Binder substitutions against thioredoxin

Target, thioredoxin: MGATARNIVCAHCQAVNRVPGDRDPKQGKCGRCGKPLFEGHPFATGGAAFDKQIDRSDVPVVVDFWADWCGPCKMMAPAYEQVALELEPNFRFLKVDTEAEQALAARYNIRSIPTLMVFRHGAVLAQRAGALDRNSLRAWLTQIPVG

Starting binder: DEEDEELFRRMKQAPRREEFLRLAKELFRRAMGRGMTEEEFIEMMSRRFGFGDDRFLRALLREILRD

Backbone model:
């Protein structure tokens, strides 16, 4: 008897994939596009793709809201990449360029950047403004009750 | 110019878009006062911040030029 099956939204084509609980999601490929469901790095997102990831994923979703002009955002980026490699498939890691996605940033009241938000089933579980190093980011994420 | 360098330092650390834009507008005003062209300003910004996309810089300039 395996764990409960999970819906995983493909980061490439946004298809919803049902992964049985006894399968390792890291070994899975998207049934629509054939690409790996998890590749060990964050994906850029926005618009309808963001909405689908947030609403349809059974995996908690971490989002880094950033911009090119933001020095601390760029300093945090390597840590974010490394934590994504370490913690997938327990989380989906996404990044949103707030200059390209100004409406999305406004919807979530992103006042300062970088800002990290964690979603599950459309609800915000946690958020934090300000850059974190790798150890702090990992600790913060592993302490969030994701159920 | 040491005032320009201070503006760049502050811009790199700005956590809010409004603050970044305010500093960018001041830098632009100073650059225009020295006779720099808009294209030269874009090139300087690209070099100093390492922006990956000219499109973003041109959109930024349009915002700077708004009243």
């Amino acid at each position: 008897m395996g764990a409960t099956a999970r819906n995983i939204v493909c980061a490439h084509c946004q298809a919803v994939n049902r992964v049985p609980g006894d399968r390792d999601p890291k070994q899975g490929k998207c049934g629509r596009c054939g690409k790996p469901l998890f590749e060990g790095h964050p994906f850029a997102t926005g618009g309808a793709a963001f909405d689908k990831q947030i609403d349809r994923s059974d995996v908690p979703v971490v989002v880094d809201f950033w911009a090119d002009w933001c020095g601390p955002c760029k300093m945090m980026a390597p840590a974010y990449e490394q934590v994504a490699l370490e913690l997938e498939p327990n989380f989906r890691f996404l990044k949103v360029d707030t200059e390209a996605e100004q409406a999305l940033a406004a919807r979530y009241n992103i006042r300062s950047i970088p800002t990290l938000m964690v979603f599950r089933h459309g609800a915000v579980l946690a958020q934090r403004a300000g850059a974190l190093d790798r150890n702090s980011l990992r600790a913060w994420l592993t302490q969030i009750p994701v159920g | 110019d040491e005032e320009d360098e201070e503006l760049f330092r502050r811009m790199k650390q700005a956590p809010r878009r409004e603050e970044f834009l305010r500093l960018a507008k001041e830098l632009f005003r100073r650059a225009m006062g020295r006779g720099m062209t808009e294209e030269e300003f874009i090139e300087m910004m690209s070099r100093r911040f390492g922006f990956g996309d000219d499109r973003f810089l041109r959109a930024l300039l349009r915002e700077i030029l708004r009243d």

All structures and binding effects here are computed predictions, not measurements.

How would you categorise the binder substitution R17F: predicted to enhance affinity, reduce it, or leave it unchanged?

Result: Strongly affinity-reducing, by prediction. In helix 2, R17 rests against target W69 and E99 and forms a salt bridge with E99. Phenylalanine cannot pair with that carboxylate, a likely reason why the candidate finds no reliable binding position. The starting binder remains the parent sequence.

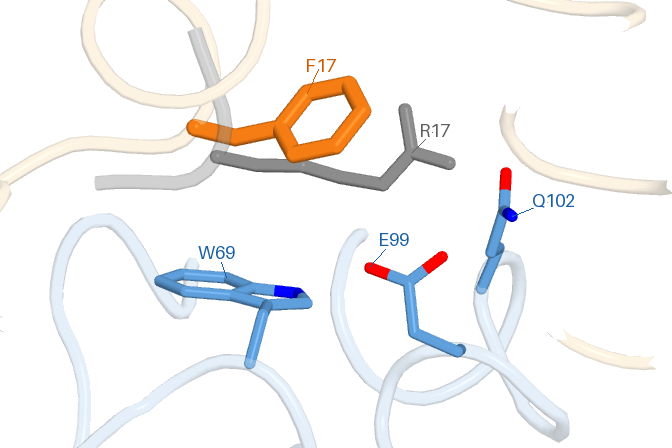
R17F overlaid on the earlier pose near target W69, E99 and Q102, with the old side chain gray, the new one orange and target residues blue. Only one of the repeated predictions is pictured each time, with dashes for its possible hydrogen bonds; the text counts only contacts that most of the models share.

Does K12S+A14Y affect predicted binding?

Result: It seems to: binding weakens greatly. K12, in helix 1, makes a backbone-to-backbone hydrogen bond with target G71, while loop residue A14 grazes target W69. The candidate has no dependable pose and is dropped. Tyrosine may crowd the loop, but the two effects cannot be separated.

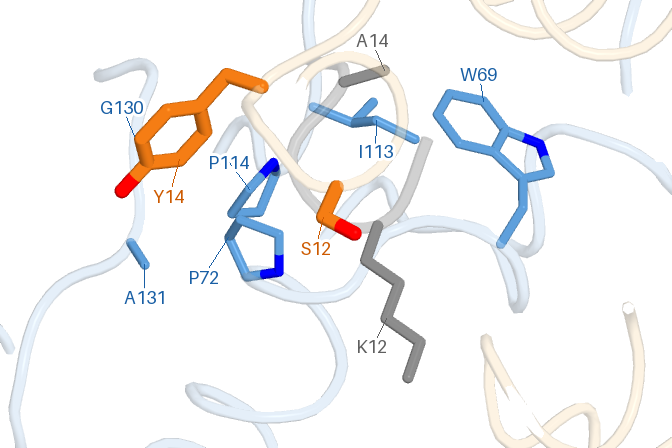
K12S+A14Y with target W69, P72 and I113.

Is A14V+F20V predicted to outperform the parent sequence?

Result: No, it underperforms. Both positions face target W69, with F20 lying against it from helix 2. The candidate's placement is uncertain, and it is set aside. Branched valine suits helices poorly and is bulkier than A14, so either substitution could contribute.

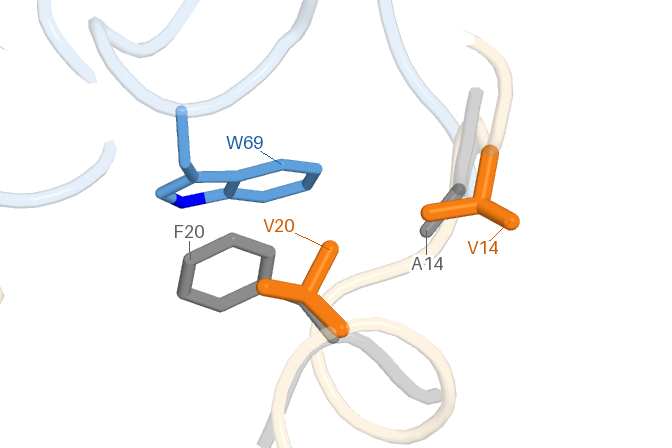
A14V+F20V with target W69.

Which category fits R17E+F49V: affinity-enhancing, affinity-reducing or affinity-neutral?

Result: Affinity-reducing, by a wide predicted margin. R17 pairs with target E99, and F49, in helix 3, has a backbone hydrogen bond with target K74. The candidate gives no trustworthy pose and is discarded. Repulsion between E17 and E99 is plausible, though F49V may share the blame.

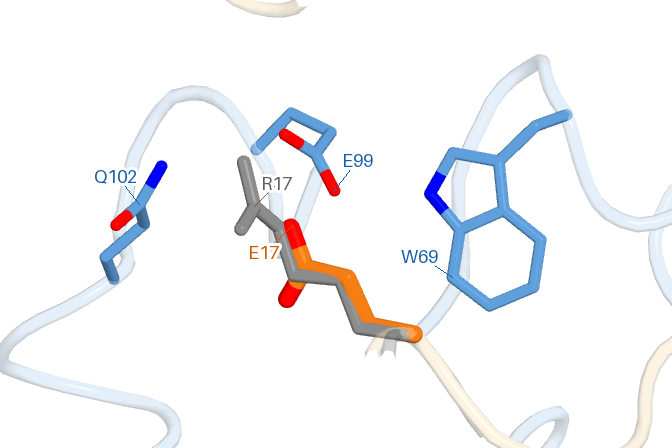
R17E overlaid on the earlier pose near target W69, E99 and Q102.

Does F20G change how the binder is expected to bind?

Result: Apparently so: predicted binding is much weaker. Glycine removes the side chain that meets target W69, and its flexibility may loosen helix 2. No convincing pose emerges, so the parent sequence stands.

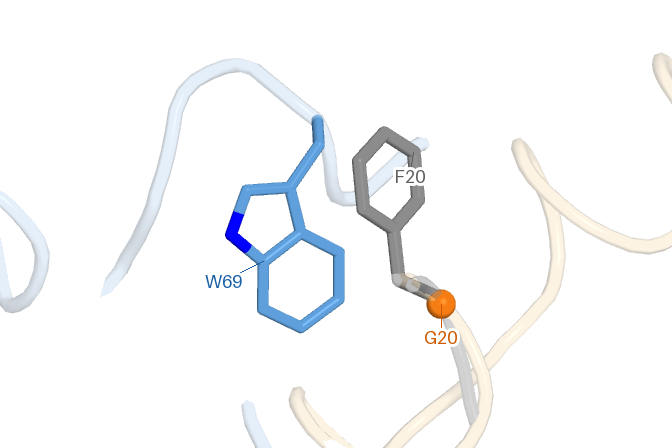
F20G with target W69.

Is it correct that P15T outperforms the parent sequence in the model?

Result: Correct, and by a large margin. This loop position keeps its backbone-to-backbone hydrogen bond with target I113, and threonine adds a hydrogen bond to target S112. The hydroxyl may help, as may release from proline's rigid ring. P15T enters the parent sequence.

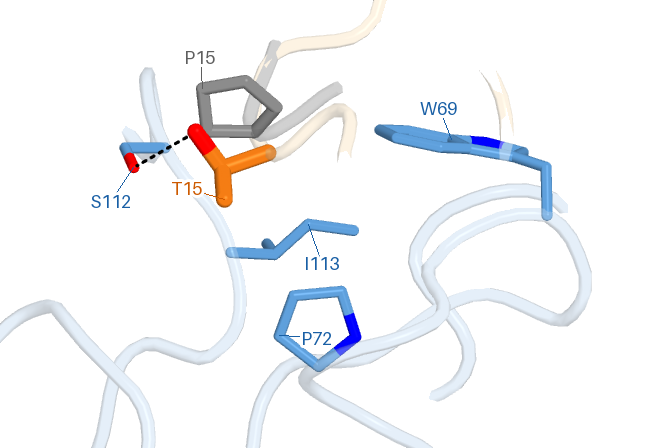
P15T with target W69, P72, S112 and I113.

How would you classify the predicted effect of Q13K on affinity?

Result: Affinity-neutral. Glutamine and lysine alike only brush target P72 from helix 1, so the new charge seems to have no partner. Q13 stays.

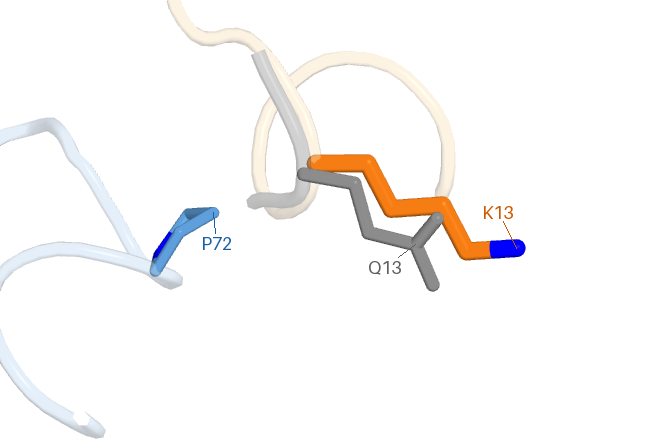
Q13K with target P72.

Does F49L+G52K alter modelled binding?

Result: It seems to: binding improves. L49 retains the backbone hydrogen bond with target K74, and loop position 52 has no lasting target contact before or after. Binder R16 comes near the like-charged target R111. These contacts do not explain the gain, and neither substitution can be credited alone. Both are carried forward.

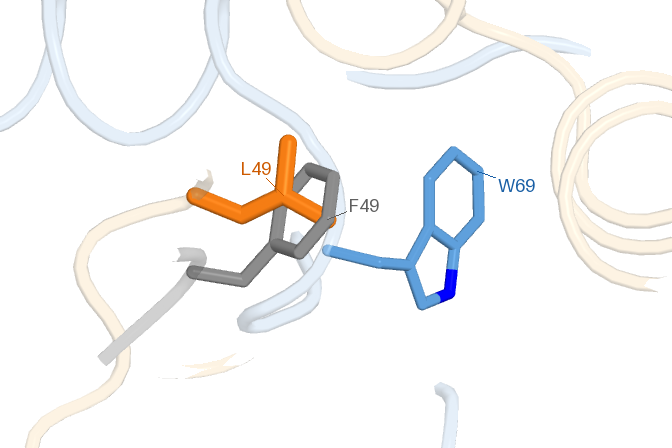
F49L with target W69.

Is R17W predicted to bind better than the parent sequence?

Result: No, it falls far short. Tryptophan offers a broad ring to target W69 but cannot form the salt bridge with E99, and no reliable pose results. As with phenylalanine, aromatic bulk seems a poor replacement for charge. R17 is retained.

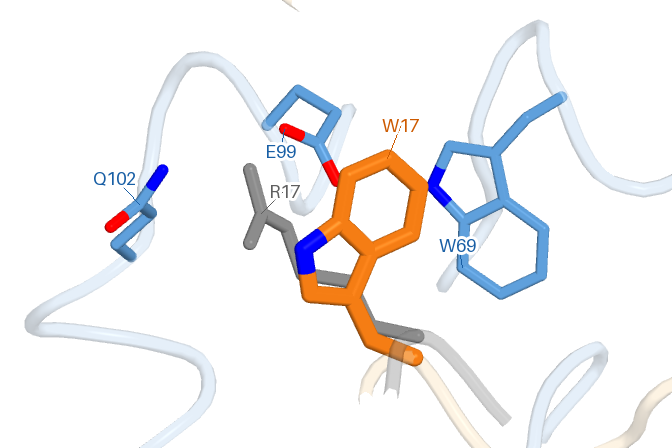
R17W overlaid on the earlier pose near target W69, E99 and Q102.

Is F20A affinity-enhancing, affinity-reducing or affinity-neutral?

Result: Affinity-enhancing, by prediction. Alanine still meets target W69, and binder A14 now settles against that ring too. Backbone hydrogen bonds appear between binder G50 and target K74, and between binder K52 and target D68. A smaller side chain may allow a closer approach, and alanine supports a helix better than the glycine or valine tried in an earlier background. F20A joins the parent sequence.

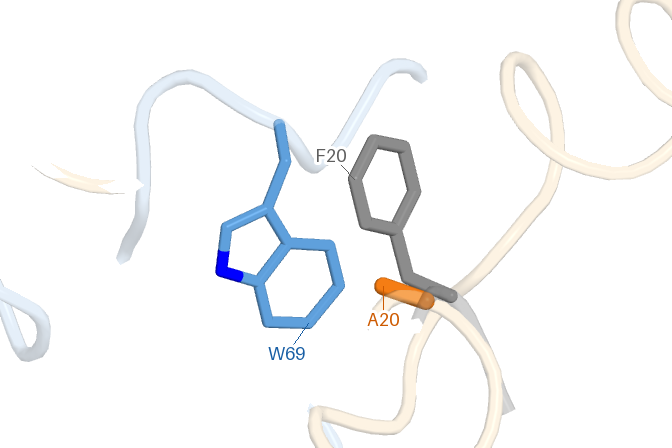
F20A with target W69.

In this updated parent sequence, does Q13K affect predicted binding?

Result: It doesn't appear to. Either side chain still makes only glancing contact with target P72, consistent with a peripheral position. The substitution is not kept.

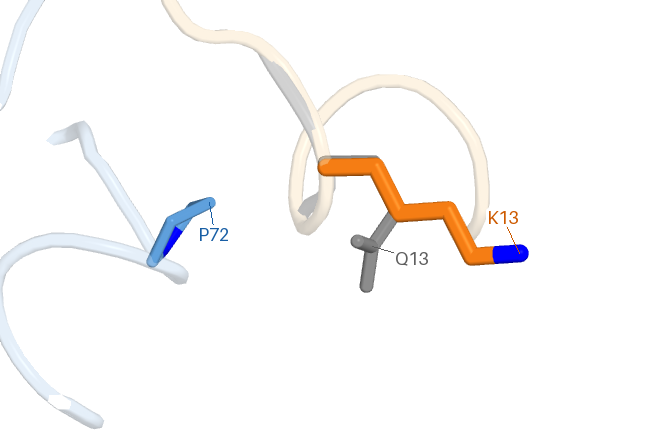
Q13K in the updated binder with target P72.

Does R17E on its own outperform the parent sequence?

Result: No, predicted binding is far weaker. The contacts with target W69 and E99 give way to a different pose, where E17 lies against target P78 and R134 and forms a salt bridge with R134. Charge reversal probably repels E99, and the new pairing does not compensate. R17 stays.

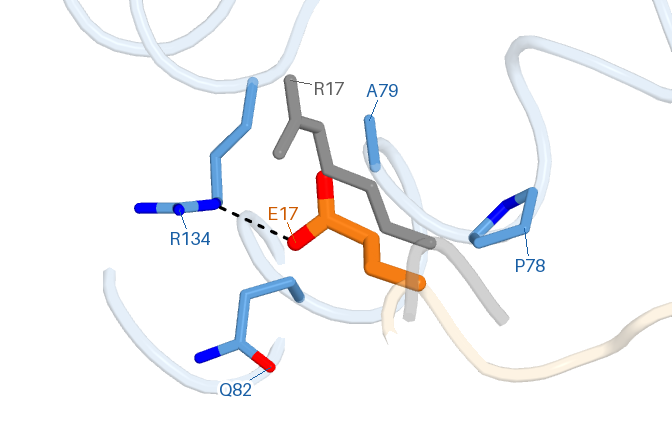
R17E near target P78, A79, Q82 and R134, with the old binder overlaid on the candidate's pose.

Which affinity category does the model give R16T?

Result: Affinity-neutral. Loop residue R16 lies against target R111 and S112, whereas the shorter threonine reaches only S112. Binder T15 also loses its hydrogen bond to S112, suggesting that this bond is not the whole benefit of P15T. The parent sequence is unchanged.

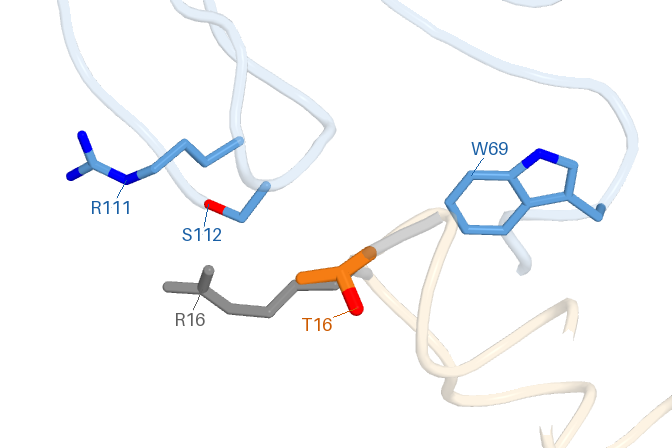
R16T with target W69, R111 and S112.

Does D53S make a difference to predicted binding?

Result: Seemingly not. Loop residue D53 sits near the like-charged target D68 and D97. Serine removes that charge and keeps the backbone hydrogen bond with D68, so any repulsion appears to cost little. D53 remains.

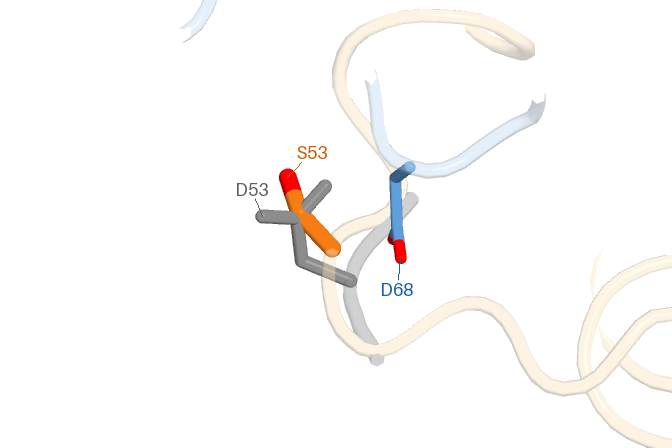
D53S with target D68.

Is it correct to expect A20F+D53S to outperform the parent sequence?

Result: Incorrect; it is predicted to underperform. F20 still lies against target W69, but position 53 goes from hydrogen bonding with target D68 to scarcely reaching it. Binder G50 loses its bond with target K74, and binder R55 loses both its salt bridge with target D97 and its contact with E99. Since D53S alone is neutral, the restored ring is the likelier cause, perhaps holding the binder away. Neither substitution is kept.

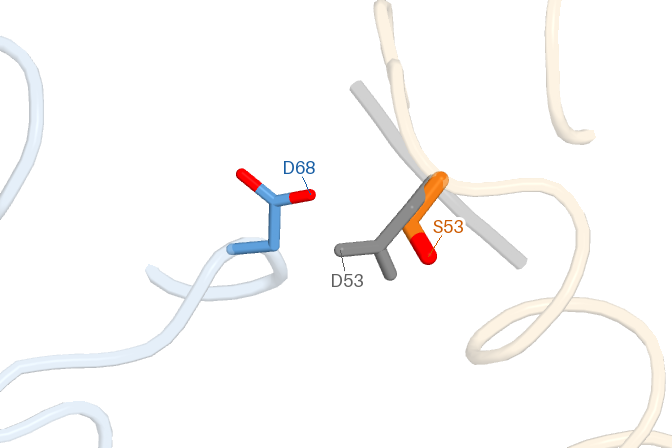
D53S, from A20F+D53S, with target D68.

How would you categorise R55L for predicted affinity?

Result: Affinity-neutral. Leucine preserves this helix 4 position's packing against target E99 and A100 but gives up the salt bridge with D97. The hydrogen bonds from binder T15 to target S112 and binder G50 to target K74 also disappear. Packing may matter more here than charge. R55 is retained.

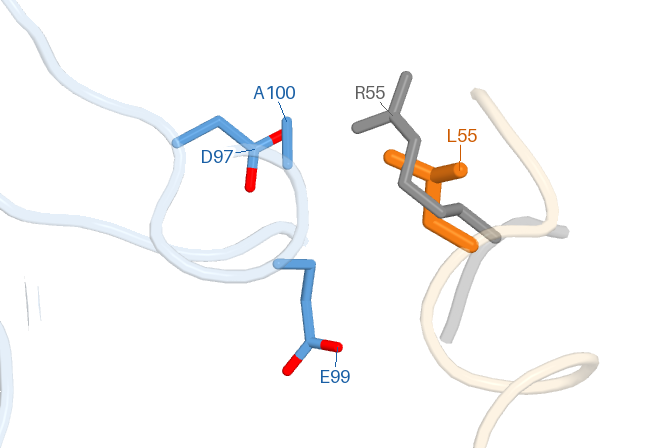
R55L with target D97, E99 and A100.

Does M11T+R16K affect binding in the model?

Result: It seems to: binding weakens. Position 11, in helix 1, only skims target W69 either way, and K16 keeps contact with target S112 but not R111. Binder A14 loses its packing on W69, and T15 its hydrogen bond to S112. Threonine might disturb helix 1 and the following loop, but neither substitution is tested alone. Both are dropped.

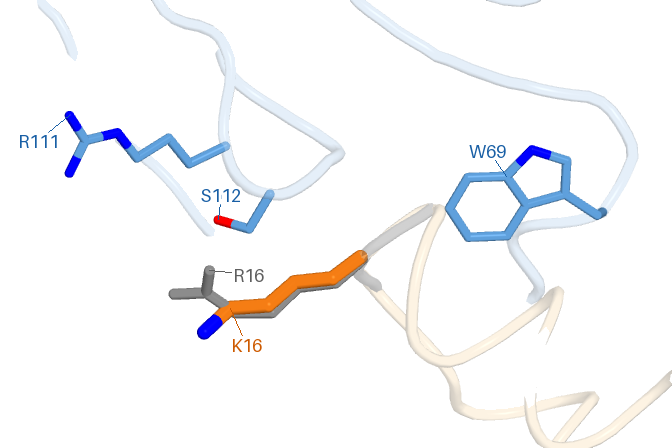
R16K with target W69, R111 and S112.

The best design carries P15T+F20A+F49L+G52K and is predicted to bind far better than the starting binder, with a confidently modelled interface.

Final binder: DEEDEELFRRMKQATRREEALRLAKELFRRAMGRGMTEEEFIEMMSRRLGFKDDRFLRALLREILRD

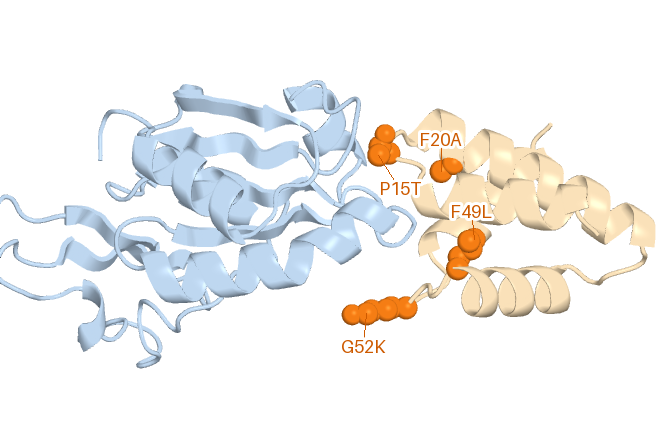
The final complex, with the target pale blue, the binder pale orange and side chains that differ from the start as orange spheres.

The predictions favor a binder that surrounds target W69, using small alanines at 14 and 20 alongside R17, F51 and F56, although the last two are never varied. Arginine at 17, paired with target E99, is the clearest requirement. Threonine is preferred to proline at 15, beside target S112 and I113, and L49 and K52 are favored as a pair.

Backbone hydrogen bonds hold the surrounding interface, linking binder K12 to target G71, T15 to I113, L49 and G50 to K74, and K52 and D53 to D68. Binder positions 13, 16, 53 and 55 tolerate the single substitutions tried, with no predicted gain. The models argue against aromatic or acidic side chains at 17, against glycine or a return to phenylalanine at 20, and against the tested pairs that put larger side chains at 14 or combine M11T with R16K.